Mutating a nanobody against a TonB C-terminal domain

The target is a TonB C-terminal domain-containing protein from a Flavobacteriales bacterium.

Target sequence: MNKLIITLFLIVPLVGLSQSSEELKFDELFTQLDTMPTYVDGEEALLQFFNENSSMKFIKKKKYGSLVSINFIVSKEGKVYEPKVLVSTTKEKGEEVKRLILLTHWEPGIRKGKKVNVSHNLVVNVE

Starting nanobody, numbered sequentially like the target: QVQLVESGGGLVQPGGSLRLSCAASGFTSRVLYMGWFRQDPGKEREFVAALSESGDIIAYADSVKGRFTISRDNAKNTLYLQMNNPKPEDTAVYYCARFVQRRVGGSPRVHDYWGQGTQVTVSS

Predicted starting complex, target first:
């Protein structure tokens, strides 16, 4: 059932089969972009957004036990897909970051002057 | 084929020490994180410790704060968990994991790989 997260994600959209057959295409490996995806209005705005939309406290400086690392897809339209918590010091922190990231919109990655879908890694610190 | 094999589990006394090893083979894709997780029967798997491939990021669960140390030996392609001052609450099956970025149908995705687990029992 845990691996069904990907399946549920593909089923949830109104046209799940169409989304599956038209899955996001990744033209380039993460490390070969000219410009990485960035949060609209920058990293400080992302931190503020998290703090405004969560009962948890998000902090700039790493503290013992604060780390959450999450991977997600940023589409060429700037939308977030398929979040996966890679590292989280507690289950609760990971689930909260996963919830929050799905509410965000990003400037997409750029490869040779074109917006592309990318797999993006984010590290945040949660008290 | 990719493989993770844990070893070093067993019975340990409270306040003693134990070192777990995880030998990796067959991995050719980019590794993002390597880590240790643990699970009691009937419970969800919980995070213990992880480090990034570069070694710049190291994280621990609060429950093992100051007692466990994650490390690696790149020459042996082996990840370690040094368990100092274990408590009965640390009794679990310990799994090592790798989070790997791999292309599937041209798309780079993150996949998780797990070992078979090694039992650690801390006597009460």
């Amino acid at each position: 059932m845990n691996k069904l997260i990907i399946t549920l994600f593909l089923i949830v959209p109104l046209v799940g089969l169409s989304q599956s057959s038209e899955e996001l295409k990744f033209d380039e490996l993460f490390t070969q972009l000219d410009t990485m995806p960035t949060y609209v209005d920058g990293e400080e705005a992302l931190l503020q957004f998290f703090n405004e939309n969560s009962s948890m406290k998000f902090i700039k400086k790493k503290k013992y036990g604060s780390l959450v690392s999450i991977n997600f897809i940023v589409s060429k339209e700037g939308k977030v897909y398929e979040p996966k918590v890679l590292v989280s010091t507690t289950k609760e922190k990971g689930e909260e970051v996963k919830r929050l990231i799905l509410l965000t919109h990003w400037e997409p990655g750029i490869r040779k002057g074109k917006k592309v879908n990318v797999s993006h890694n984010l590290v945040v610190n949660v008290e | 084929q990719v493989q993770l094999v844990e070893s070093g589990g067993g019975l340990v006394q409270p306040g003693g020490s134990l070192r777990l090893s995880c030998a990796a083979s067959g991995f050719t894709s980019r590794v993002l994180y390597m880590g240790w997780f643990r699970q009691d029967p009937g419970k969800e798997r919980e995070f213990v410790a992880a480090l990034s491939e570069s070694g710049d990021i190291i994280a621990y669960a609060d429950s093992v704060k100051g007692r466990f140390t994650i490390s690696r030996d790149n020459a042996k392609n082996t990840l370690y968990l040094q368990m100092n001052n274990p408590k009965p609450e640390d009794t679990a099956v310990y799994y090592c994991a790798r989070f790997v970025q791999r292309r599937v149908g041209g798309s780079p995705r993150v996949h998780d790989y797990w070992g078979q687990g090694t039992q650690v029992t801390v006597s009460s």

Nothing here has been tested at the bench; all structures and effects on binding are computed predictions.

The mutant Y33L/D56Q is a poorer predicted binder than the starting design, which serves as the initial baseline. Tyr33, in CDR1, hydrogen-bonds to the target's Ser69 and lies against its Leu86 and Val87, whereas Asp56, in CDR2, has no steady partner. The mutant cannot be placed reliably. Loss of the ring is a plausible cause, although the two mutations are not separated.

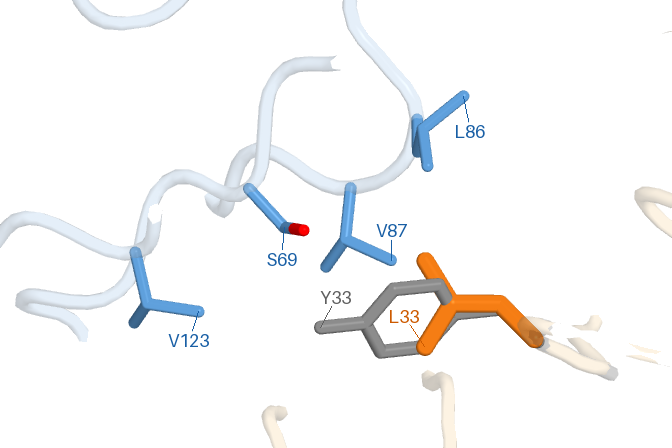
Y33L laid onto the baseline pose near Ser69, Leu86 and Val87, with the old side chain gray, the new one orange and target residues blue. Dashes in these pictures mark polar contacts in a single prediction; the text counts only contacts that most of the models share.

S107E, in CDR3, reduces predicted binding. The serine only grazes the target's Phe26, and the glutamate mutant has no dependable pose. So slight a contact does not explain the loss.

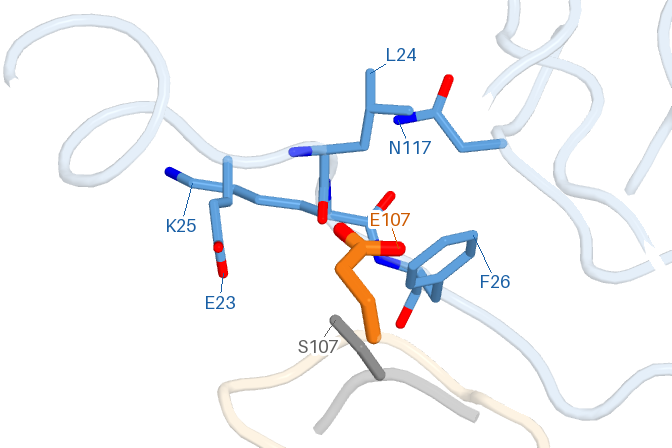
S107E laid onto the baseline pose, near target residues Glu23 to Phe26.

A50E is predicted to be strongly deleterious. Ala50, in CDR2, rests on the target's Val87, and with glutamate there the complex becomes uncertain. A longer, charged side chain probably cannot be accommodated against this nonpolar surface.

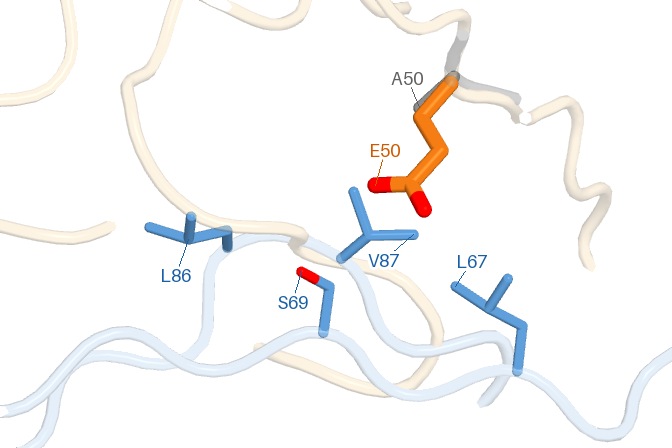
A50E laid onto the baseline pose, near the target's Leu67, Leu86 and Val87.

L32I/Y33R is much less likely to bind, by the model. In CDR1, Leu32 only brushes the target's Leu86 and Asn121, while Tyr33 covers Ser69, Leu86 and Val87. No reliable pose emerges. Arginine would bring a charge to a largely hydrophobic patch, though Ile32 may share the blame.

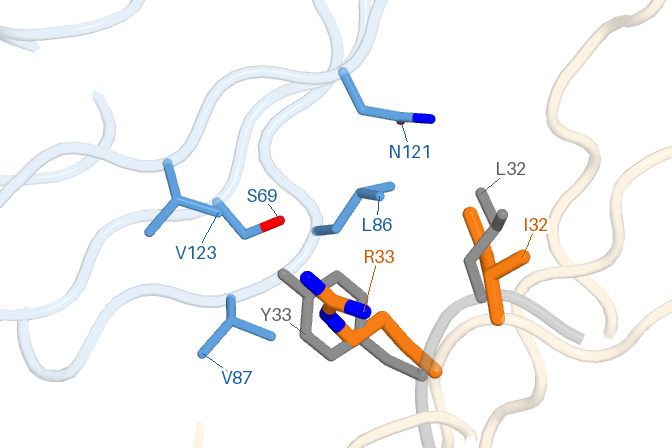
L32I/Y33R with the target's Ser69, Leu86, Val87 and Asn121.

P108D/H111Y, in CDR3, is a far better predicted binder and becomes the baseline. Pro108 simply leans on the target's Leu29. Asp108 forms a backbone-to-backbone hydrogen bond with that residue and also bonds to both the backbone and side chain of Thr31. The nanobody's Arg103 and Gly106 gain bonds to the Leu29 backbone too, while its Lys65 and Gln101 lose theirs to the target's Tyr64 and Ser119.

Aspartate offers a backbone NH and a carboxylate, neither of which proline has, and these appear to suit this target loop. Neither histidine nor tyrosine at 111 makes steady contact, so Asp108 is the likelier source of the gain, but it is not tested alone.

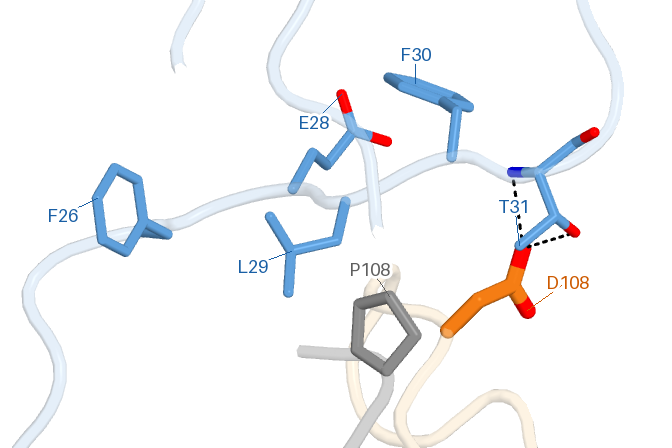
P108D with the target's Glu28, Leu29, Phe30 and Thr31.

A50V/S107V greatly reduces predicted binding. In the new baseline, Ser107 hydrogen-bonds to the backbone of the target's Asp27 and Leu29, and Ala50 still meets Val87. The mutant has no trustworthy pose. A branched side chain could crowd either site.

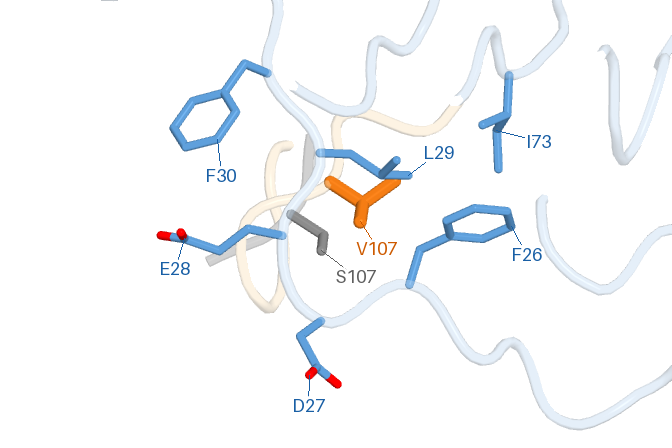
S107V laid onto the baseline pose, beside target residues Phe26 to Phe30.

Q101S/S107L, in CDR3, is predicted to be very harmful. Ser101 loses the contact that glutamine makes with the target's Thr31. The pose shifts, and Leu107 lies on the target's Ile73, Asn117 and Val118 instead of Asp27 to Leu29. The nanobody's Gly106 and Asp108 lose their backbone bonds to Leu29, and the new hydrophobic contacts apparently do not compensate.

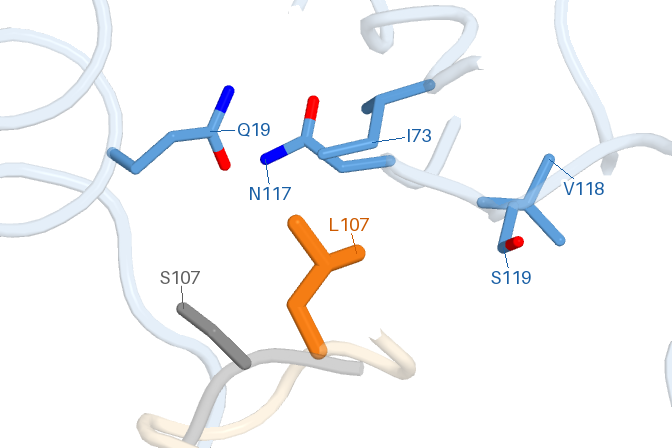
S107L with the old binder laid onto the new pose, near the target's Ile73, Asn117 and Val118.

F99Y/R103P, also in CDR3, yields a much poorer predicted binder. Tyr99 keeps the phenylalanine's contact with the target's Leu86 and adds Lys84. Pro103, however, gives up the arginine's salt bridge to Glu28 and its hydrogen bond to the Leu29 backbone. The nanobody moves, and its Asp108 loses the bond to the target's Thr31 backbone. Proline may also distort CDR3, but neither mutation is isolated.

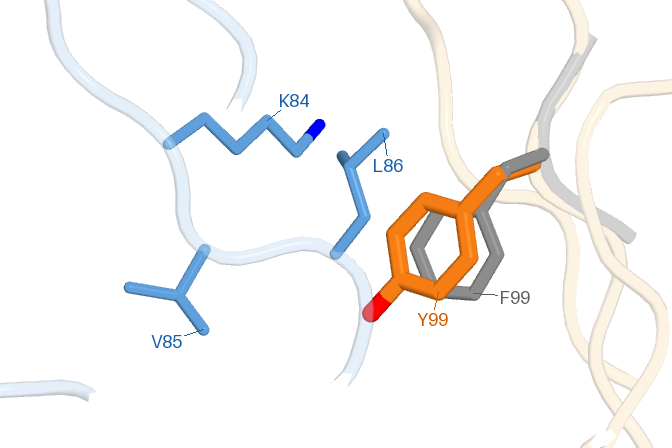
F99Y with the target's Lys84, Val85 and Leu86.

With I57F, in CDR2, predicted binding falls sharply. Ile57 touches the target's Leu67, and phenylalanine extends this to Lys61, Lys62 and Val123. Yet the pose shifts, and the nanobody's Arg103, Gly106 and Asp108 all lose hydrogen bonds to the Leu29 backbone. In this background, the ring seems to gain its contacts at the expense of CDR3.

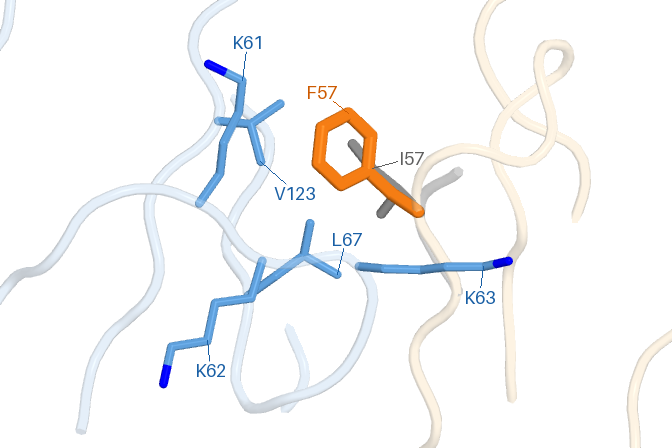
I57F with the old binder laid onto the new pose, near the target's Lys61, Lys62, Leu67 and Val123.

L32F is far less likely to bind, by the model. The CDR1 leucine makes only marginal contact with the target's Leu86 and Asn121, and the mutant cannot be positioned with confidence. The contacts leave this unexplained; the leucine may help shape its own loop.

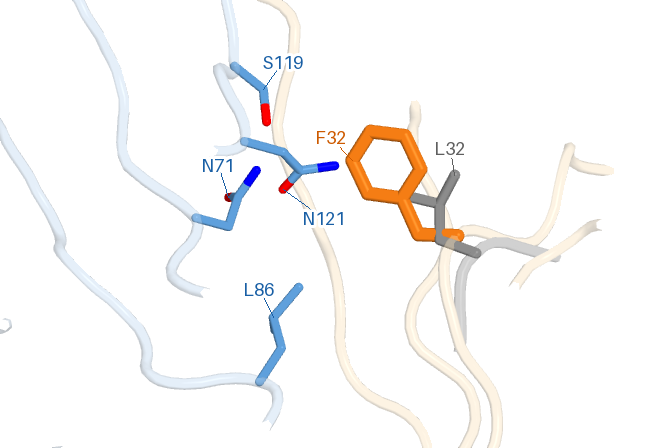
L32F with the target's Asn71, Leu86, Ser119 and Asn121.

R102E is predicted to be beneficial and is carried into the baseline. Neither side chain at this CDR3 position touches the target steadily, so direct contacts do not account for the gain. Reversing the charge might affect the conformation or electrostatics of an arginine-rich loop.

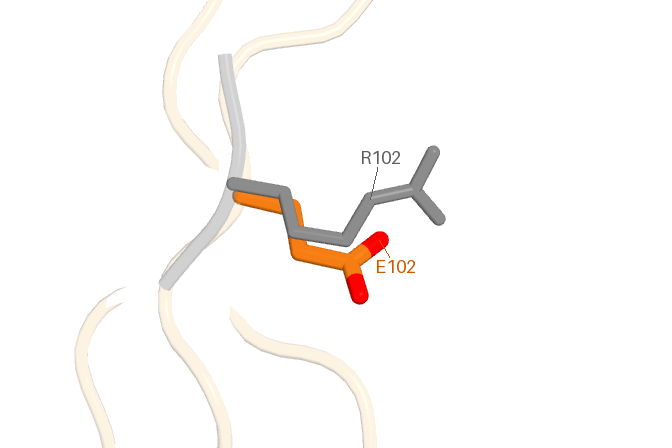
R102E, with no target residue close enough to be drawn.

Y33F/I57F improves predicted binding, and both mutations are kept. Phe33 gives up the hydrogen bond to the target's Ser69 and the contact with Leu86, but still covers Ser69 and Val87 and now reaches Leu67 and Val123. Phe57 meets those last two as well, along with Lys61. The nanobody's Ile58 gains backbone bonds to the target's Lys63 and Gly65 and rests on Tyr64, which the framework residues Tyr60 and Lys65 release.

I57F alone was predicted to be very harmful, so its effect depends on context. Removing the hydroxyl at 33 may let the two rings share one hydrophobic patch, although the baseline has also acquired Glu102 in the meantime.

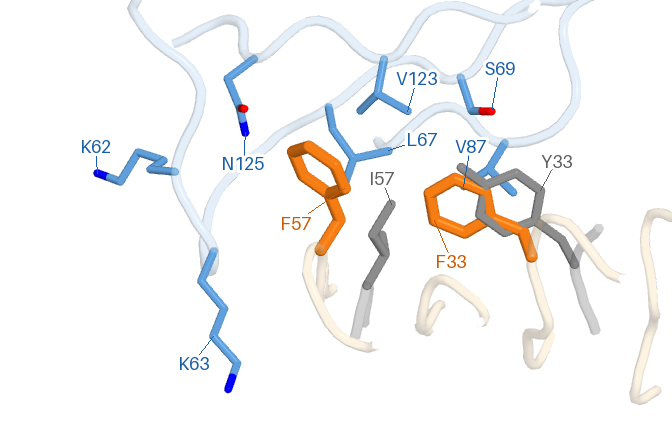
Y33F/I57F with the target's Leu67, Ser69, Val87 and Val123.

Q101Y/G106N, in CDR3, leaves predicted binding about unchanged and is not adopted. Tyr101 preserves the glutamine's contact with the target's Thr31 and its hydrogen bonds to Ser119 and Asn121, adding one to Asn71. Asn106 touches the target's Glu28 and bonds to the Leu29 backbone, both of which glycine only skims, while the nanobody's Ser107 loses its packing against Glu28. The added contacts bring no evident net gain.

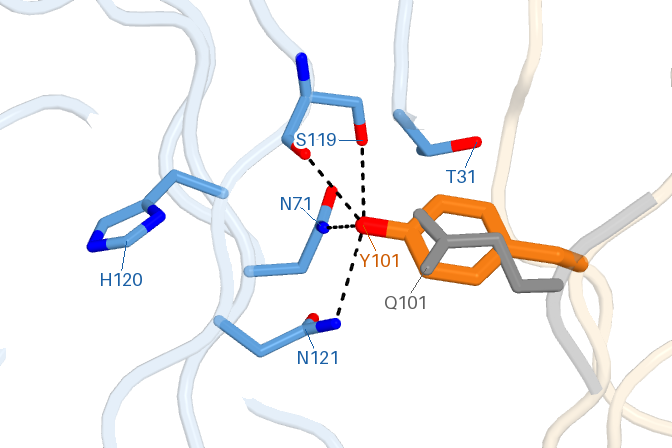
Q101Y with the target's Thr31, Asn71, Ser119 and Asn121.

I58A/Y111G is less likely to bind, by the model. Ala58, in CDR2, retains the contact with the target's Tyr64 and the backbone bond to Lys63, but loses the bond to Gly65. Gly111 drops the tyrosine's faint contact with the target's Lys84, and the nearby Ser107 loses bonds to the Asp27 and Glu28 backbone. The smaller residues may leave both binder loops less well supported.

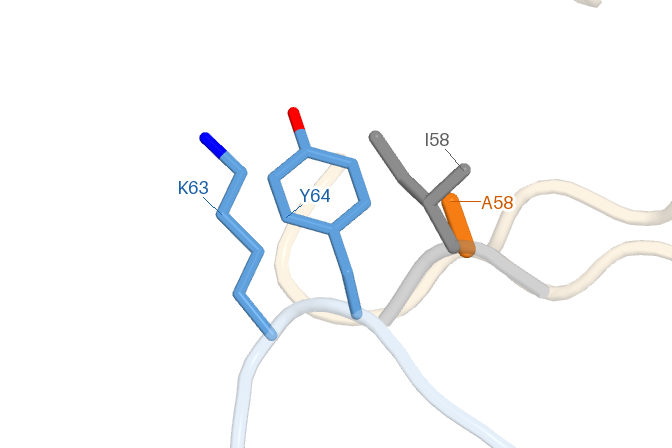
I58A with the target's Lys63 and Tyr64.

For S107A/R109W, predicted binding is greatly reduced. Ala107 still touches the target's Leu29 but loses the serine's hydrogen bonds to the backbone of Asp27, Glu28 and Leu29. Arg109, also in CDR3, bonds to the Phe26 backbone, lies along Leu29 and forms a salt bridge with Glu82; tryptophan finds no steady partner. Either mutation, or their combination, could be responsible.

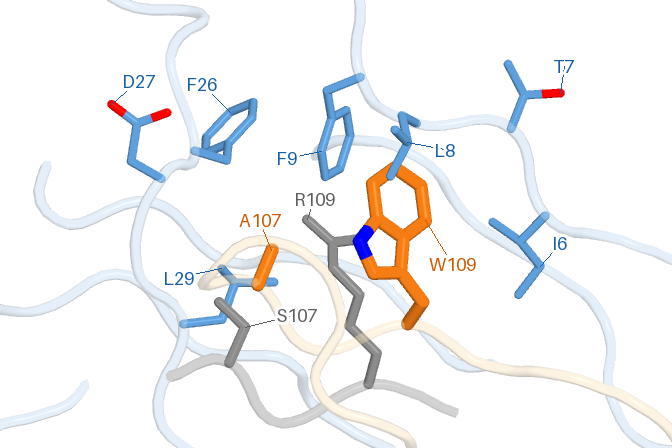
S107A/R109W with target residues including Phe26, Asp27 and Leu29.

S107G is predicted to be roughly neutral, and the baseline stands. Glycine makes only a glancing contact with the target's Leu29, so the serine's hydrogen bonds appear dispensable here. Since every mutant with a larger residue at 107 fared worse, small size may matter more than the hydroxyl.

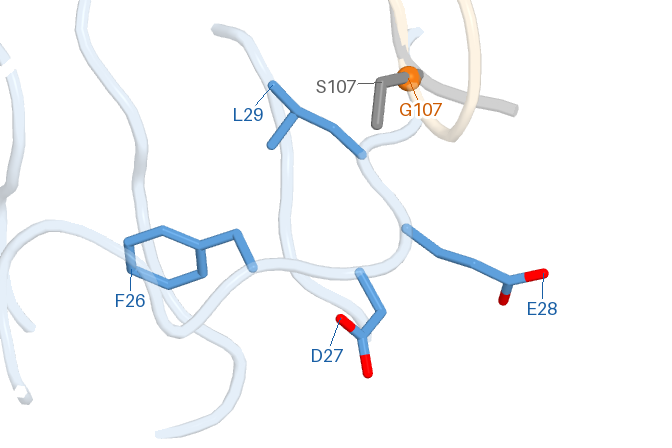
S107G beside target residues Phe26 to Leu29.

F57Y/R109S is predicted to be essentially harmless, but is not carried forward. Tyr57 covers the target's Lys61, Leu67 and Val123 just as phenylalanine does, and the nanobody's Asp56 gains a salt bridge to Lys61. Ser109 forfeits the arginine's contacts, and Ser107 loses bonds to the target's Asp27 and Glu28 backbone. Gains may offset losses, or Arg109 may contribute less than its contacts suggest.

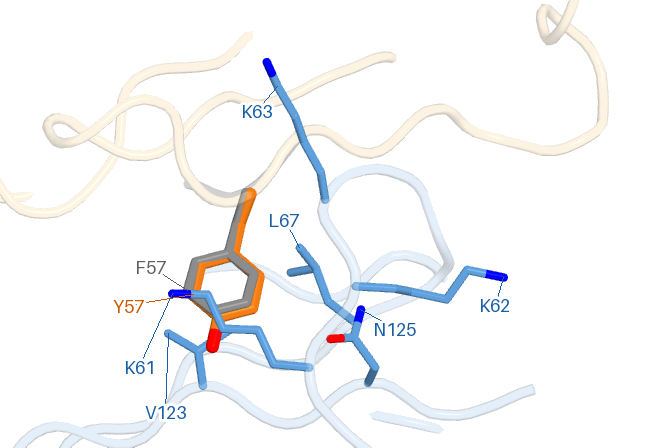
F57Y with the target's Lys61, Leu67 and Val123.

F33N/G106Y is a much poorer predicted binder. Asn33 hydrogen-bonds to the target's Ser69 and touches Val87, but no longer reaches Leu67 or Val123. The pose shifts, Tyr106 lies against the target's Arg111, and the nanobody's Ile58 loses its bond to the target's Gly65. A bond to Ser69 seems a poor substitute for the ring, though the bulk at 106 may also contribute.

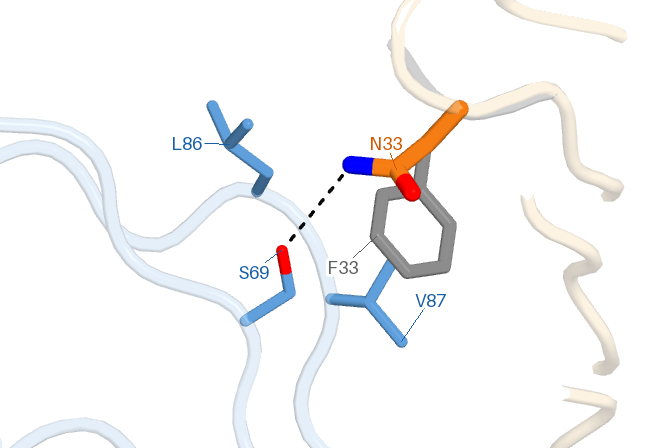
F33N with the old binder laid onto the new pose, near the target's Ser69, Leu86 and Val87.

The best design is Y33F/I57F/R102E/P108D/H111Y, a far better predicted binder than the starting nanobody, with a confidently modelled interface.

Final sequence: QVQLVESGGGLVQPGGSLRLSCAASGFTSRVLFMGWFRQDPGKEREFVAALSESGDFIAYADSVKGRFTISRDNAKNTLYLQMNNPKPEDTAVYYCARFVQERVGGSDRVYDYWGQGTQVTVSS

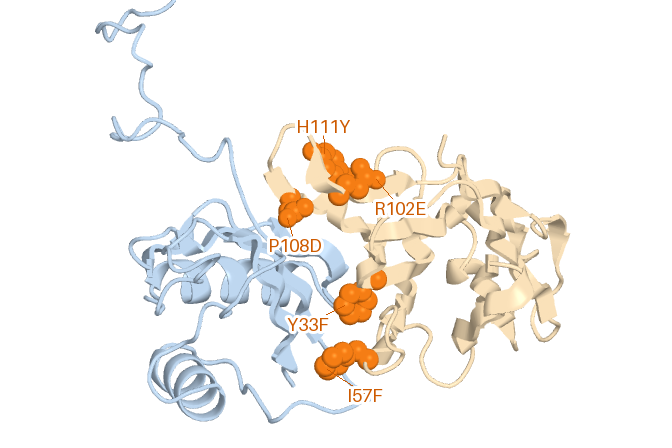
The final complex, with the target pale blue, the nanobody pale orange and the side chains that differ from the start as orange spheres.

The predictions favor a binder that holds a hydrophobic surface and two loops of the target at once. The strand residues Leu67, Leu86, Val87 and Val123 are best covered by aromatic rings at binder positions 33, 57 and 99, with a small alanine at 50. The ring at 57 is favored only in designs that also carry Phe33 and Glu102. Beside it, the binder's Ile58 pairs with the backbone of the target loop from Lys63 to Gly65.

The other target loop, Phe26 to Thr31, calls for hydrogen bonds, largely to its backbone. The favored CDR3 has Asp108 and Arg103 to supply them, serine or glycine at 107, and a long hydrogen-bonding side chain at 101 that reaches the target's Ser119 and Asn121. Glutamate is preferred to arginine at 102 despite making no steady contact.

The predictions argue against a nonaromatic residue at 33, replacing Leu32, enlarging 50 or 107, and placing proline at 103 or tryptophan at 109, although several of these were seen only alongside another mutation. They also disfavor new contacts that pull CDR3 away from the backbone of the target's Leu29.